Researcher: The target is insulin receptor substrate 1 from Schizophora, possibly a single domain: MASISDDGMALSGYLKKLKTMKKKFFLLYEETSTSSARLEYYDTEKKFLQRAEPKRVIYLKNCFNINRRLDTKHRFVIVLSSRDGGFGIVLENENDLRKWLDKLLVLQRNIANSNGTAHSPYDQVWQVVIQKKGISEKVGITGTYHCCLTSKSLTFVCIGPEKTPNGEDRVASIEILLTTIRRCGHASPTNVYSTWNSAAKVSWDLVICGWRRIMQLLLLICTT

The starting minibinder is: DEDEEYAEFAMLFIKLHFYRSQIEKGKGEDGSPEALKEMYDSTLEQLKELAKDNPEFAEILEEV

A model of the two together, with the target as the first chain:
Amino acid sequence: MASISDDGMALSGYLKKLKTMKKKFFLLYEETSTSSARLEYYDTEKKFLQRAEPKRVIYLKNCFNINRRLDTKHRFVIVLSSRDGGFGIVLENENDLRKWLDKLLVLQRNIANSNGTAHSPYDQVWQVVIQKKGISEKVGITGTYHCCLTSKSLTFVCIGPEKTPNGEDRVASIEILLTTIRRCGHASPTNVYSTWNSAAKVSWDLVICGWRRIMQLLLLICTT
Amino acid sequence: DEDEEYAEFAMLFIKLHFYRSQIEKGKGEDGSPEALKEMYDSTLEQLKELAKDNPEFAEILEEV
């Protein structure tokens, strides 16, 4: 029987899951004609060699951002962000972090480049809970979101169900251009997930007037 | 250009807000890591530099 470990495997090794800090055996696979680029893990390498099912599979095509996270209690953290939230891994040192991060970004960039969609465009991504009050209620961004930052924009991307427990629609995504904060700006809805699934774009008129409105929104945000 | 400088200030201010939030969350446990405090301090220094010749930025920063 041909070795499964040679079919597109780019990296493997023991890493810790950020959420639990438990060590797992991770494998990173590149996209091939018969399989999708993915990160898998097992409790141990022995379980992998015994051909057990992986404990979890994370497909890179479902990740809109993969970035190093510097603002946790651990120094060497990579987070993969998707519709289900962030998945964090913890490396032992700078060299290992760079090796895994560079490979993850290369493999992500190589997925279906025919769509031309930028991959991992955000410098920072925080998982947040936005209180339902004032501007957040008006624009429909309440509950759990990815809060994504670049030098040009602050973008909120919905995590989890598209409806609140009360059946109210949640905005899939919204981008606020940082150049518009000084003066009355126009925030545009975006659909960050459109490159992974068919999704309708949502468009509405939003006027964000001055710094005070952005500060009010930030006060409603709690990180998780 | 003024819009670009304003965007840079806004980006750094948003970062400072989140770093402060993370530091406060770690206050009752093992404390905040050294790297996070360094990032907060570096970000604040950059904001102060931008505010040096901009009264609007200085006013906003005082509310922090």

Where does it sit?

Modeller: Its first helix lies along a hydrophobic target surface including Trp126, Leu149, Leu178, Trp211 and Leu218. Its second meets the target loop around Asp71, and its third reaches Trp211. All structures and binding outcomes here are computed predictions, not measurements.

Researcher: With that design as the baseline, take the binder replacements Phe13→Met, Ser21→Gly, Gln22→Ser and Glu63→Asp. On the target, Phe13 contacts Trp211 and Met215, Ser21 grazes Thr223, Gln22 hydrogen-bonds to Thr223, and Glu63 pairs with Arg212. Which way does predicted affinity move?

Modeller: It stays about level. The binder shifts and the Arg212 salt bridge goes, but Ser22 hydrogen-bonds to target Asp71, perhaps compensating.

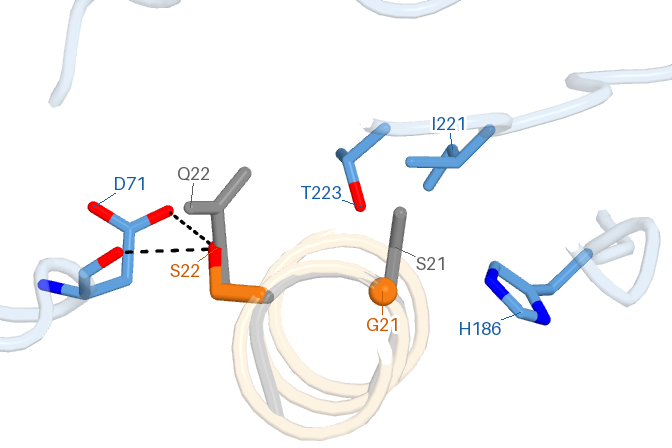
Gln22→Ser and Ser21→Gly near target Asp71 and Thr223, with old side chains gray, new ones orange and target residues blue. Dashes in these pictures mark polar contacts in a single prediction; the text goes by what most predictions agree on, which may be fewer bonds.

Researcher: Next come Tyr6→Trp, Ala7→Phe, Gln22→Asn and Glu63→Trp. Tyr6 rests on target Arg182, and Ala7 on Leu178 and Thr179. Is predicted binding enhanced?

Modeller: No, greatly diminished, with no reliable placement. Phenylalanine may not fit where alanine sat.

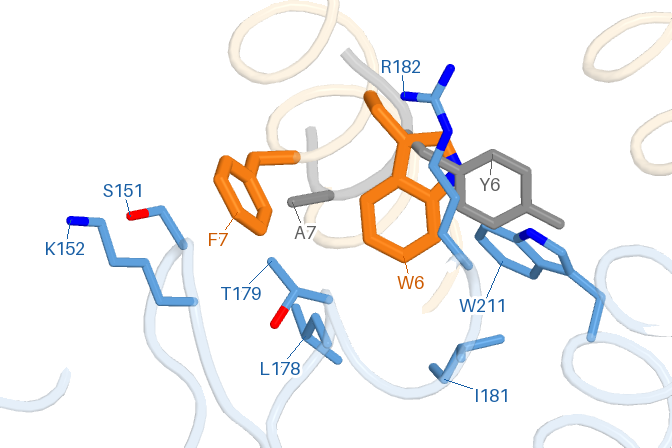
Tyr6→Trp and Ala7→Phe near target Leu178, Thr179 and Arg182.

Researcher: Consider Tyr6→Val, Phe13→Met, His17→Phe and Phe18→Met. His17 touches target Leu218 and hydrogen-bonds to its backbone, while Phe18 lies against Trp126, Val128, Cys147, Ile221 and Thr223. Is this a predicted improvement?

Modeller: Yes, and all four replacements enter the baseline. Phe17 covers target Met215, Leu218 and Leu219, Met18 retains Trp126, Cys147 and Ile221, Val6 keeps Arg182, and Met13 brushes Met215. Burying more hydrophobic surface may help, though no replacement earns the credit alone.

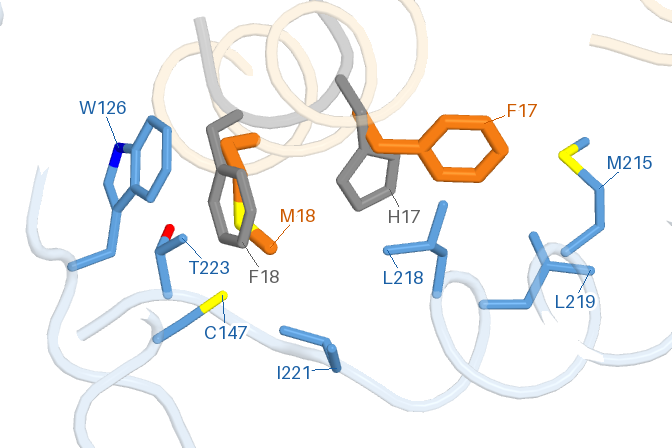
His17→Phe and Phe18→Met with target Trp126, Met215, Leu218 and Leu219.

Researcher: Ile14 nestles against target Leu149, Leu154 and Leu218, and Gln22 now hydrogen-bonds to Asp71 and Trp126. Pro33 has no steady partner, and Phe57 grazes Trp211. Do Ile14→Gln, Gln22→Lys, Pro33→Glu and Phe57→Tyr make a better binder?

Modeller: A much worse one is predicted, with no dependable pose. Burying a polar amide among leucines is probably costly.

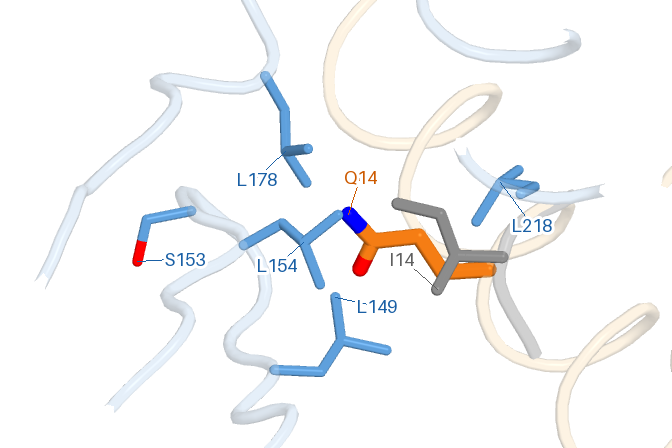
Ile14→Gln among target Leu149, Leu154 and Leu218.

Researcher: At two of those positions, which way does affinity go with Ile14→Trp and Pro33→Trp?

Modeller: Downward, in the prediction. Trp33 finds no partner. Trp14 reaches more target residues, including Phe156 and Ile214, but the binder shifts, and Phe17 and Met18 lose contacts. The ring may be too bulky.

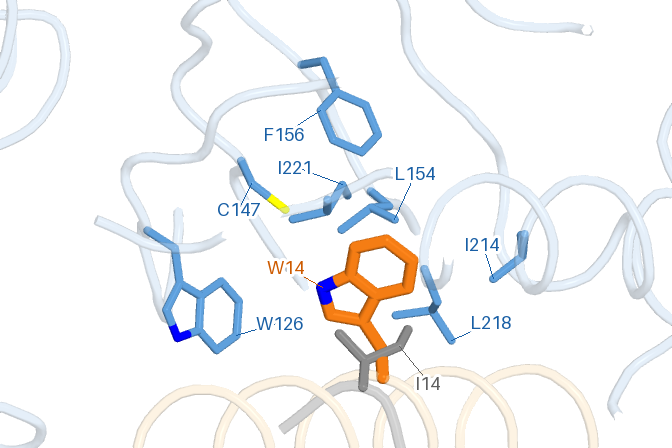
Ile14→Trp with target Leu154, Phe156 and Ile214.

Researcher: Phe9 leans on target Trp211, while Met13, Asp30 and Leu36 brush Met215, Lys73 and Asp71, respectively. Do Phe9→Asp, Met13→Glu, Asp30→Ser and Leu36→Glu enhance binding?

Modeller: No, predicted binding falls sharply, and placement is uncertain. Carboxylates probably suit the hydrophobic surface around target Trp211 poorly.

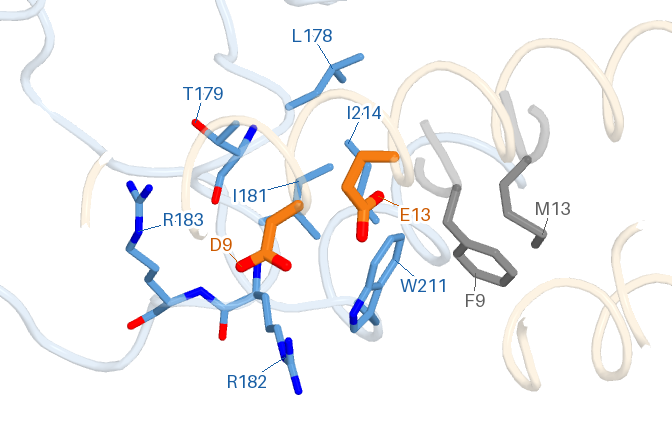
Phe9→Asp and Met13→Glu near target Trp211 and Ile214.

Researcher: Take Glu2→Ile, Asp3→Tyr, Phe17→Leu and Tyr19→Trp. Glu2 grazes target Arg182, Asp3 pairs with Arg183, Phe17 covers its hydrophobic patch, and Tyr19 hydrogen-bonds to Gln124. Is that an improvement?

Modeller: No, a predicted regression. Ile2 and Trp19 gain packing, but Leu17 trades target Leu219 for Trp211. Salt bridges from binder Asp3 and Glu56 disappear, which may outweigh the gains.

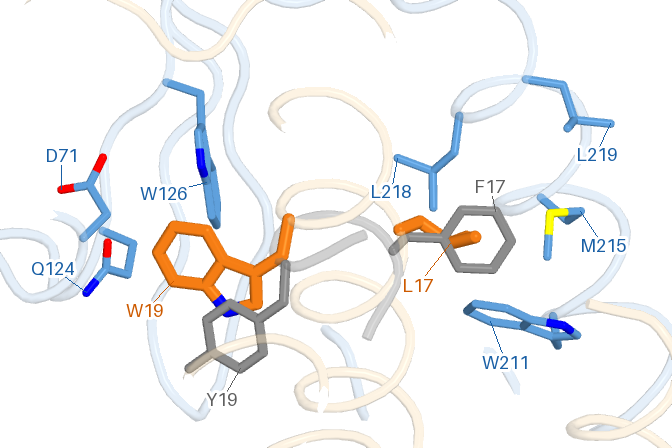
Phe17→Leu and Tyr19→Trp with target Gln124, Trp126 and Leu218.

Researcher: Leu36 only skims target Asp71, and Tyr40 has no lasting contact. Do Leu36→Val and Tyr40→Phe make a better binder?

Modeller: No, it is predicted to be much the same. Val36 settles against Asp71, though it cannot hydrogen-bond through its side chain, and Phe40 stays uninvolved. The baseline stands.

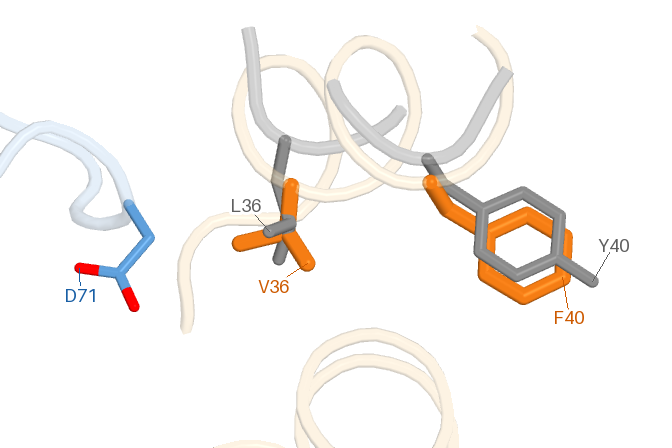
Leu36→Val and Tyr40→Phe, with target Asp71.

Researcher: Lys15 lies on target Leu149, Gln22 has its hydrogen bonds, Pro33 is free, and Glu56 pairs with Arg182. Where does affinity go with Lys15→Glu, Gln22→Ala, Pro33→Ala and Glu56→Ser?

Modeller: Steeply downward, as modelled. Glu15 still touches Leu149, but the binder shifts. Losing the hydrogen bonds at 22 and the salt bridge at 56 may contribute.

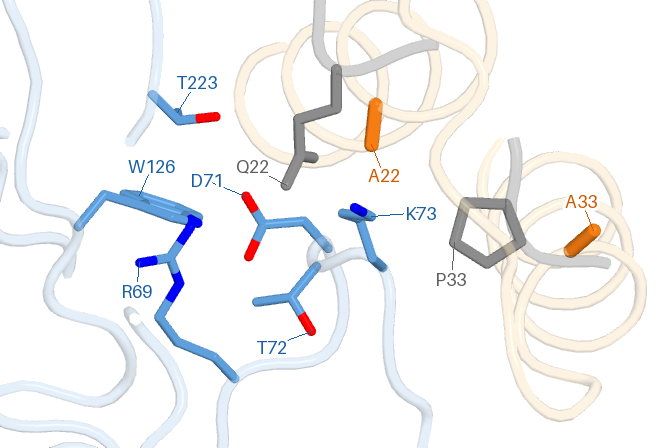
Gln22→Ala and Pro33→Ala, with target Asp71, Lys73 and Trp126.

Researcher: Now Met11→Glu, Phe17→Gly, Tyr19→Asp and Met39→Leu. Met11 contacts target Leu149 and Ser151, and Met39 meets Leu70 and Asp71. Is predicted binding enhanced?

Modeller: No, severely diminished, with no trustworthy pose. Charge beside Leu149 is likely unfavorable, and glycine may weaken the binder's main helix.

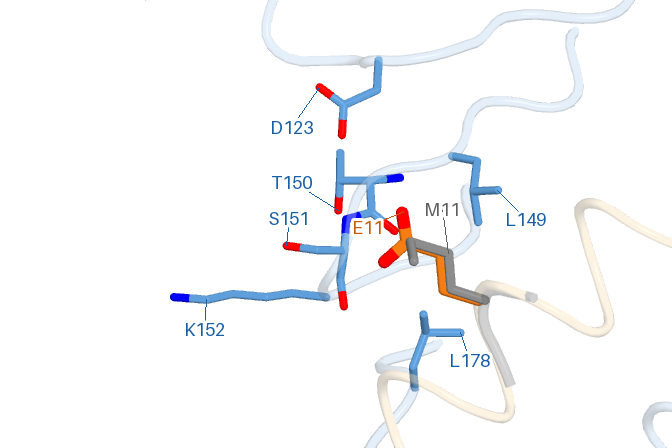
Met11→Glu near target Leu149 and Ser151.

Researcher: Do Phe17→Trp and Gln22→Phe, at target Leu218 and Trp126 respectively, represent an improvement?

Modeller: No, the prediction is a regression. Trp17 reaches the same partners as phenylalanine. Phe22 rests on target Trp126 and Thr223, but its hydrogen bonds go, as do those of binder Tyr19 and Ser21. This edge seems to favor polar contacts.

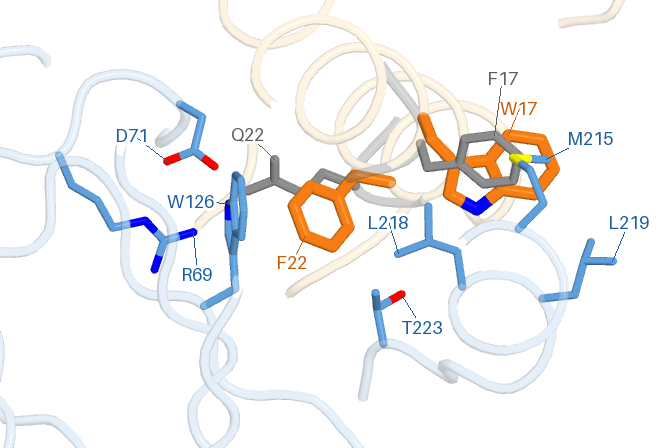
Phe17→Trp and Gln22→Phe with target Trp126, Leu218 and Thr223.

Researcher: Try Glu2→Arg, Ala7→Val, Met18→Asn and Ile60→Met. The old residues touch target Arg182, Leu178, the Trp126 patch and Trp211, respectively. Is this a better binder?

Modeller: A far worse one, by prediction. Val7 and Met60 keep their partners, but Asn18 loses target Cys147 and Ile221, and Arg2 approaches Arg182. Lost packing and charge repulsion could both matter.

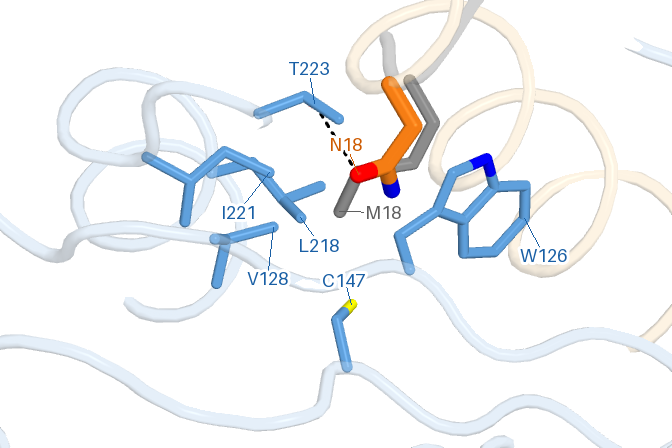
Met18→Asn near target Trp126, Cys147 and Ile221.

Researcher: Lys15 rests on target Leu149, and Val64 grazes Met215. Which direction does affinity take with Lys15→Asp and Val64→Ile?

Modeller: The predicted drop is large, and no credible pose emerges. The terminal replacement is conservative, so suspicion falls on Asp15, which reverses the charge and lacks lysine's long aliphatic stem.

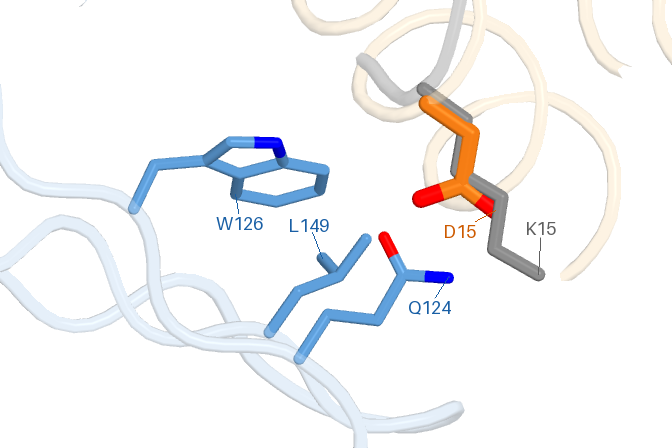
Lys15→Asp near target Gln124, Trp126 and Leu149.

Researcher: Is binding enhanced by Phe9→Leu, Lys15→His, Ala35→Val and Glu59→Arg? The first two positions touch target Trp211 and Leu149, and the others lack steady contacts.

Modeller: No, it is predicted to be much weaker. Val35 gains target Arg75 and His15 keeps Leu149, but the binder shifts and Leu9 loses Trp211. The aromatic ring at 9 may help seat the helix.

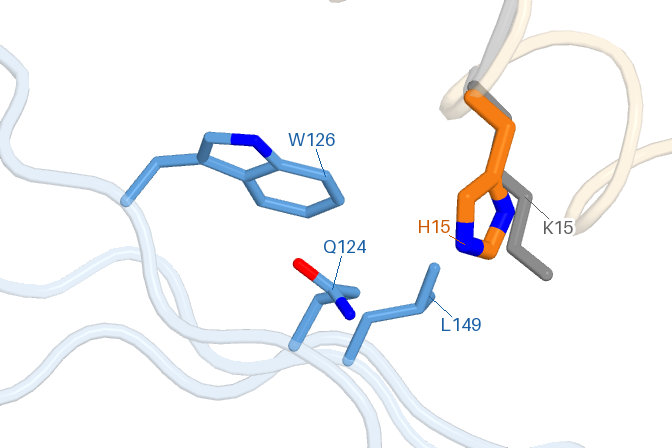
Lys15→His near target Trp126 and Leu149.

Researcher: Phe17 and Met18 cover the target's Leu218 and Trp126 patches. Are Phe17→Ala and Met18→Leu an improvement?

Modeller: Predicted binding is neither better nor worse, so the baseline stays. The binder shifts, with Ala17 grazing target Cys184 and His186, and Leu18 retaining Trp126. The contacts don't explain this tolerance, but Phe17 appears dispensable in this pose.

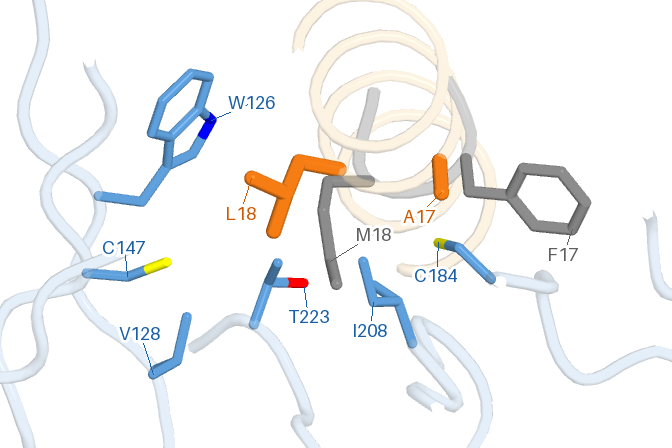
Phe17→Ala and Met18→Leu near target Trp126 and Cys184.

Researcher: Ala10 fits against target Leu178 and Trp211, and Asp30 skims Lys73. Do Ala10→Pro, Phe17→Val, Met18→Asn and Asp30→Glu make a better binder?

Modeller: No, a much poorer one is predicted, without a convincing pose. Proline probably disrupts the helix, and asparagine again faces a hydrophobic patch.

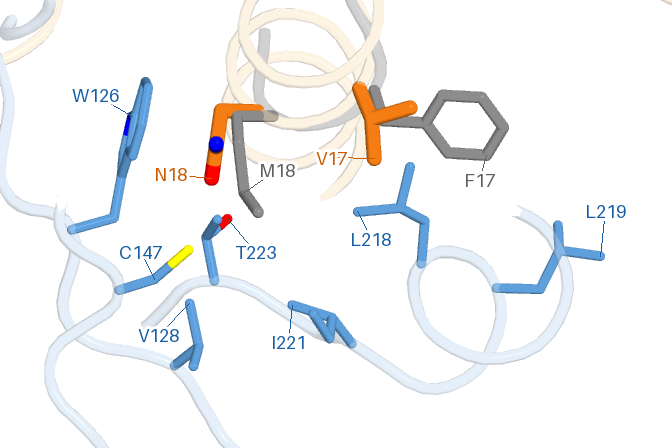
Phe17→Val and Met18→Asn near target Trp126, Leu218 and Ile221.

Researcher: Leu36 brushes target Asp71, and Ile60 contacts Trp211. Which way does affinity move with Leu36→Gln and Ile60→Val?

Modeller: Upward, in the prediction, and both are carried forward. Gln36 hydrogen-bonds to the backbone of target Asp71 and lies along Thr72 and Lys73, while Val60 touches Trp211 and Met215. A neutral amide plausibly suits this polar loop, though either replacement could be responsible.

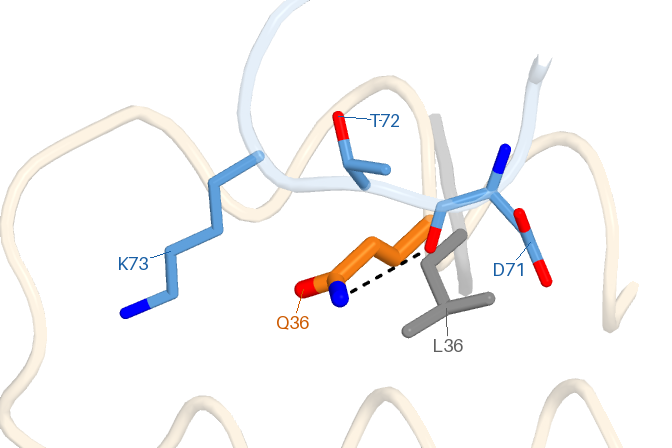
Leu36→Gln with target Asp71, Thr72 and Lys73.

Researcher: Which design is best overall?

Modeller: That one, which has a confidently modelled interface and better predicted binding than the start. It carries Tyr6→Val, Phe13→Met, His17→Phe, Phe18→Met, Leu36→Gln and Ile60→Val: DEDEEVAEFAMLMIKLFMYRSQIEKGKGEDGSPEAQKEMYDSTLEQLKELAKDNPEFAEVLEEV

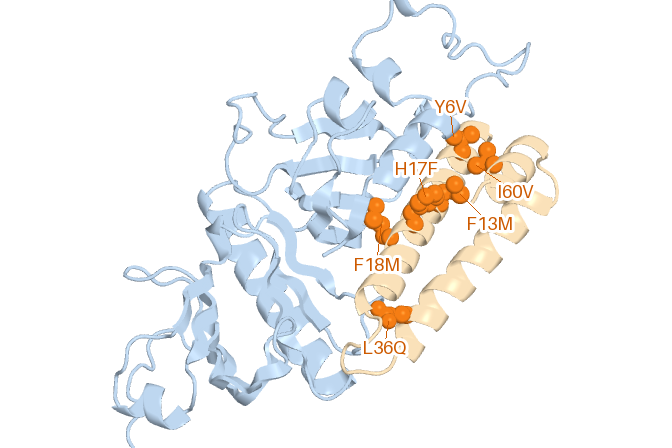
The final complex, with the target pale blue, the binder pale orange and changed side chains as orange spheres.

Researcher: What does this target want?

Modeller: The predictions favor an intact first helix with a well-fitted hydrophobic face. That means alanines at binder positions 7 and 10 against target Leu178, Phe9 on Trp211, and medium-sized nonpolar side chains at 11, 14 and 18 across Leu149, Leu154 and Trp126. Phe17 suits the Leu218 patch without being essential, and Val60 suits Trp211. Every variant replacing Lys15 fares much worse, although none changes it alone.

At the edges, they favor polar partners: binder Ser21 and Gln22 for target Thr223, Gln36 for the Asp71 loop, and Glu56 for Arg182. They argue against polar or charged residues on the hydrophobic face, proline within the helix, and extra bulk at 7 or 14.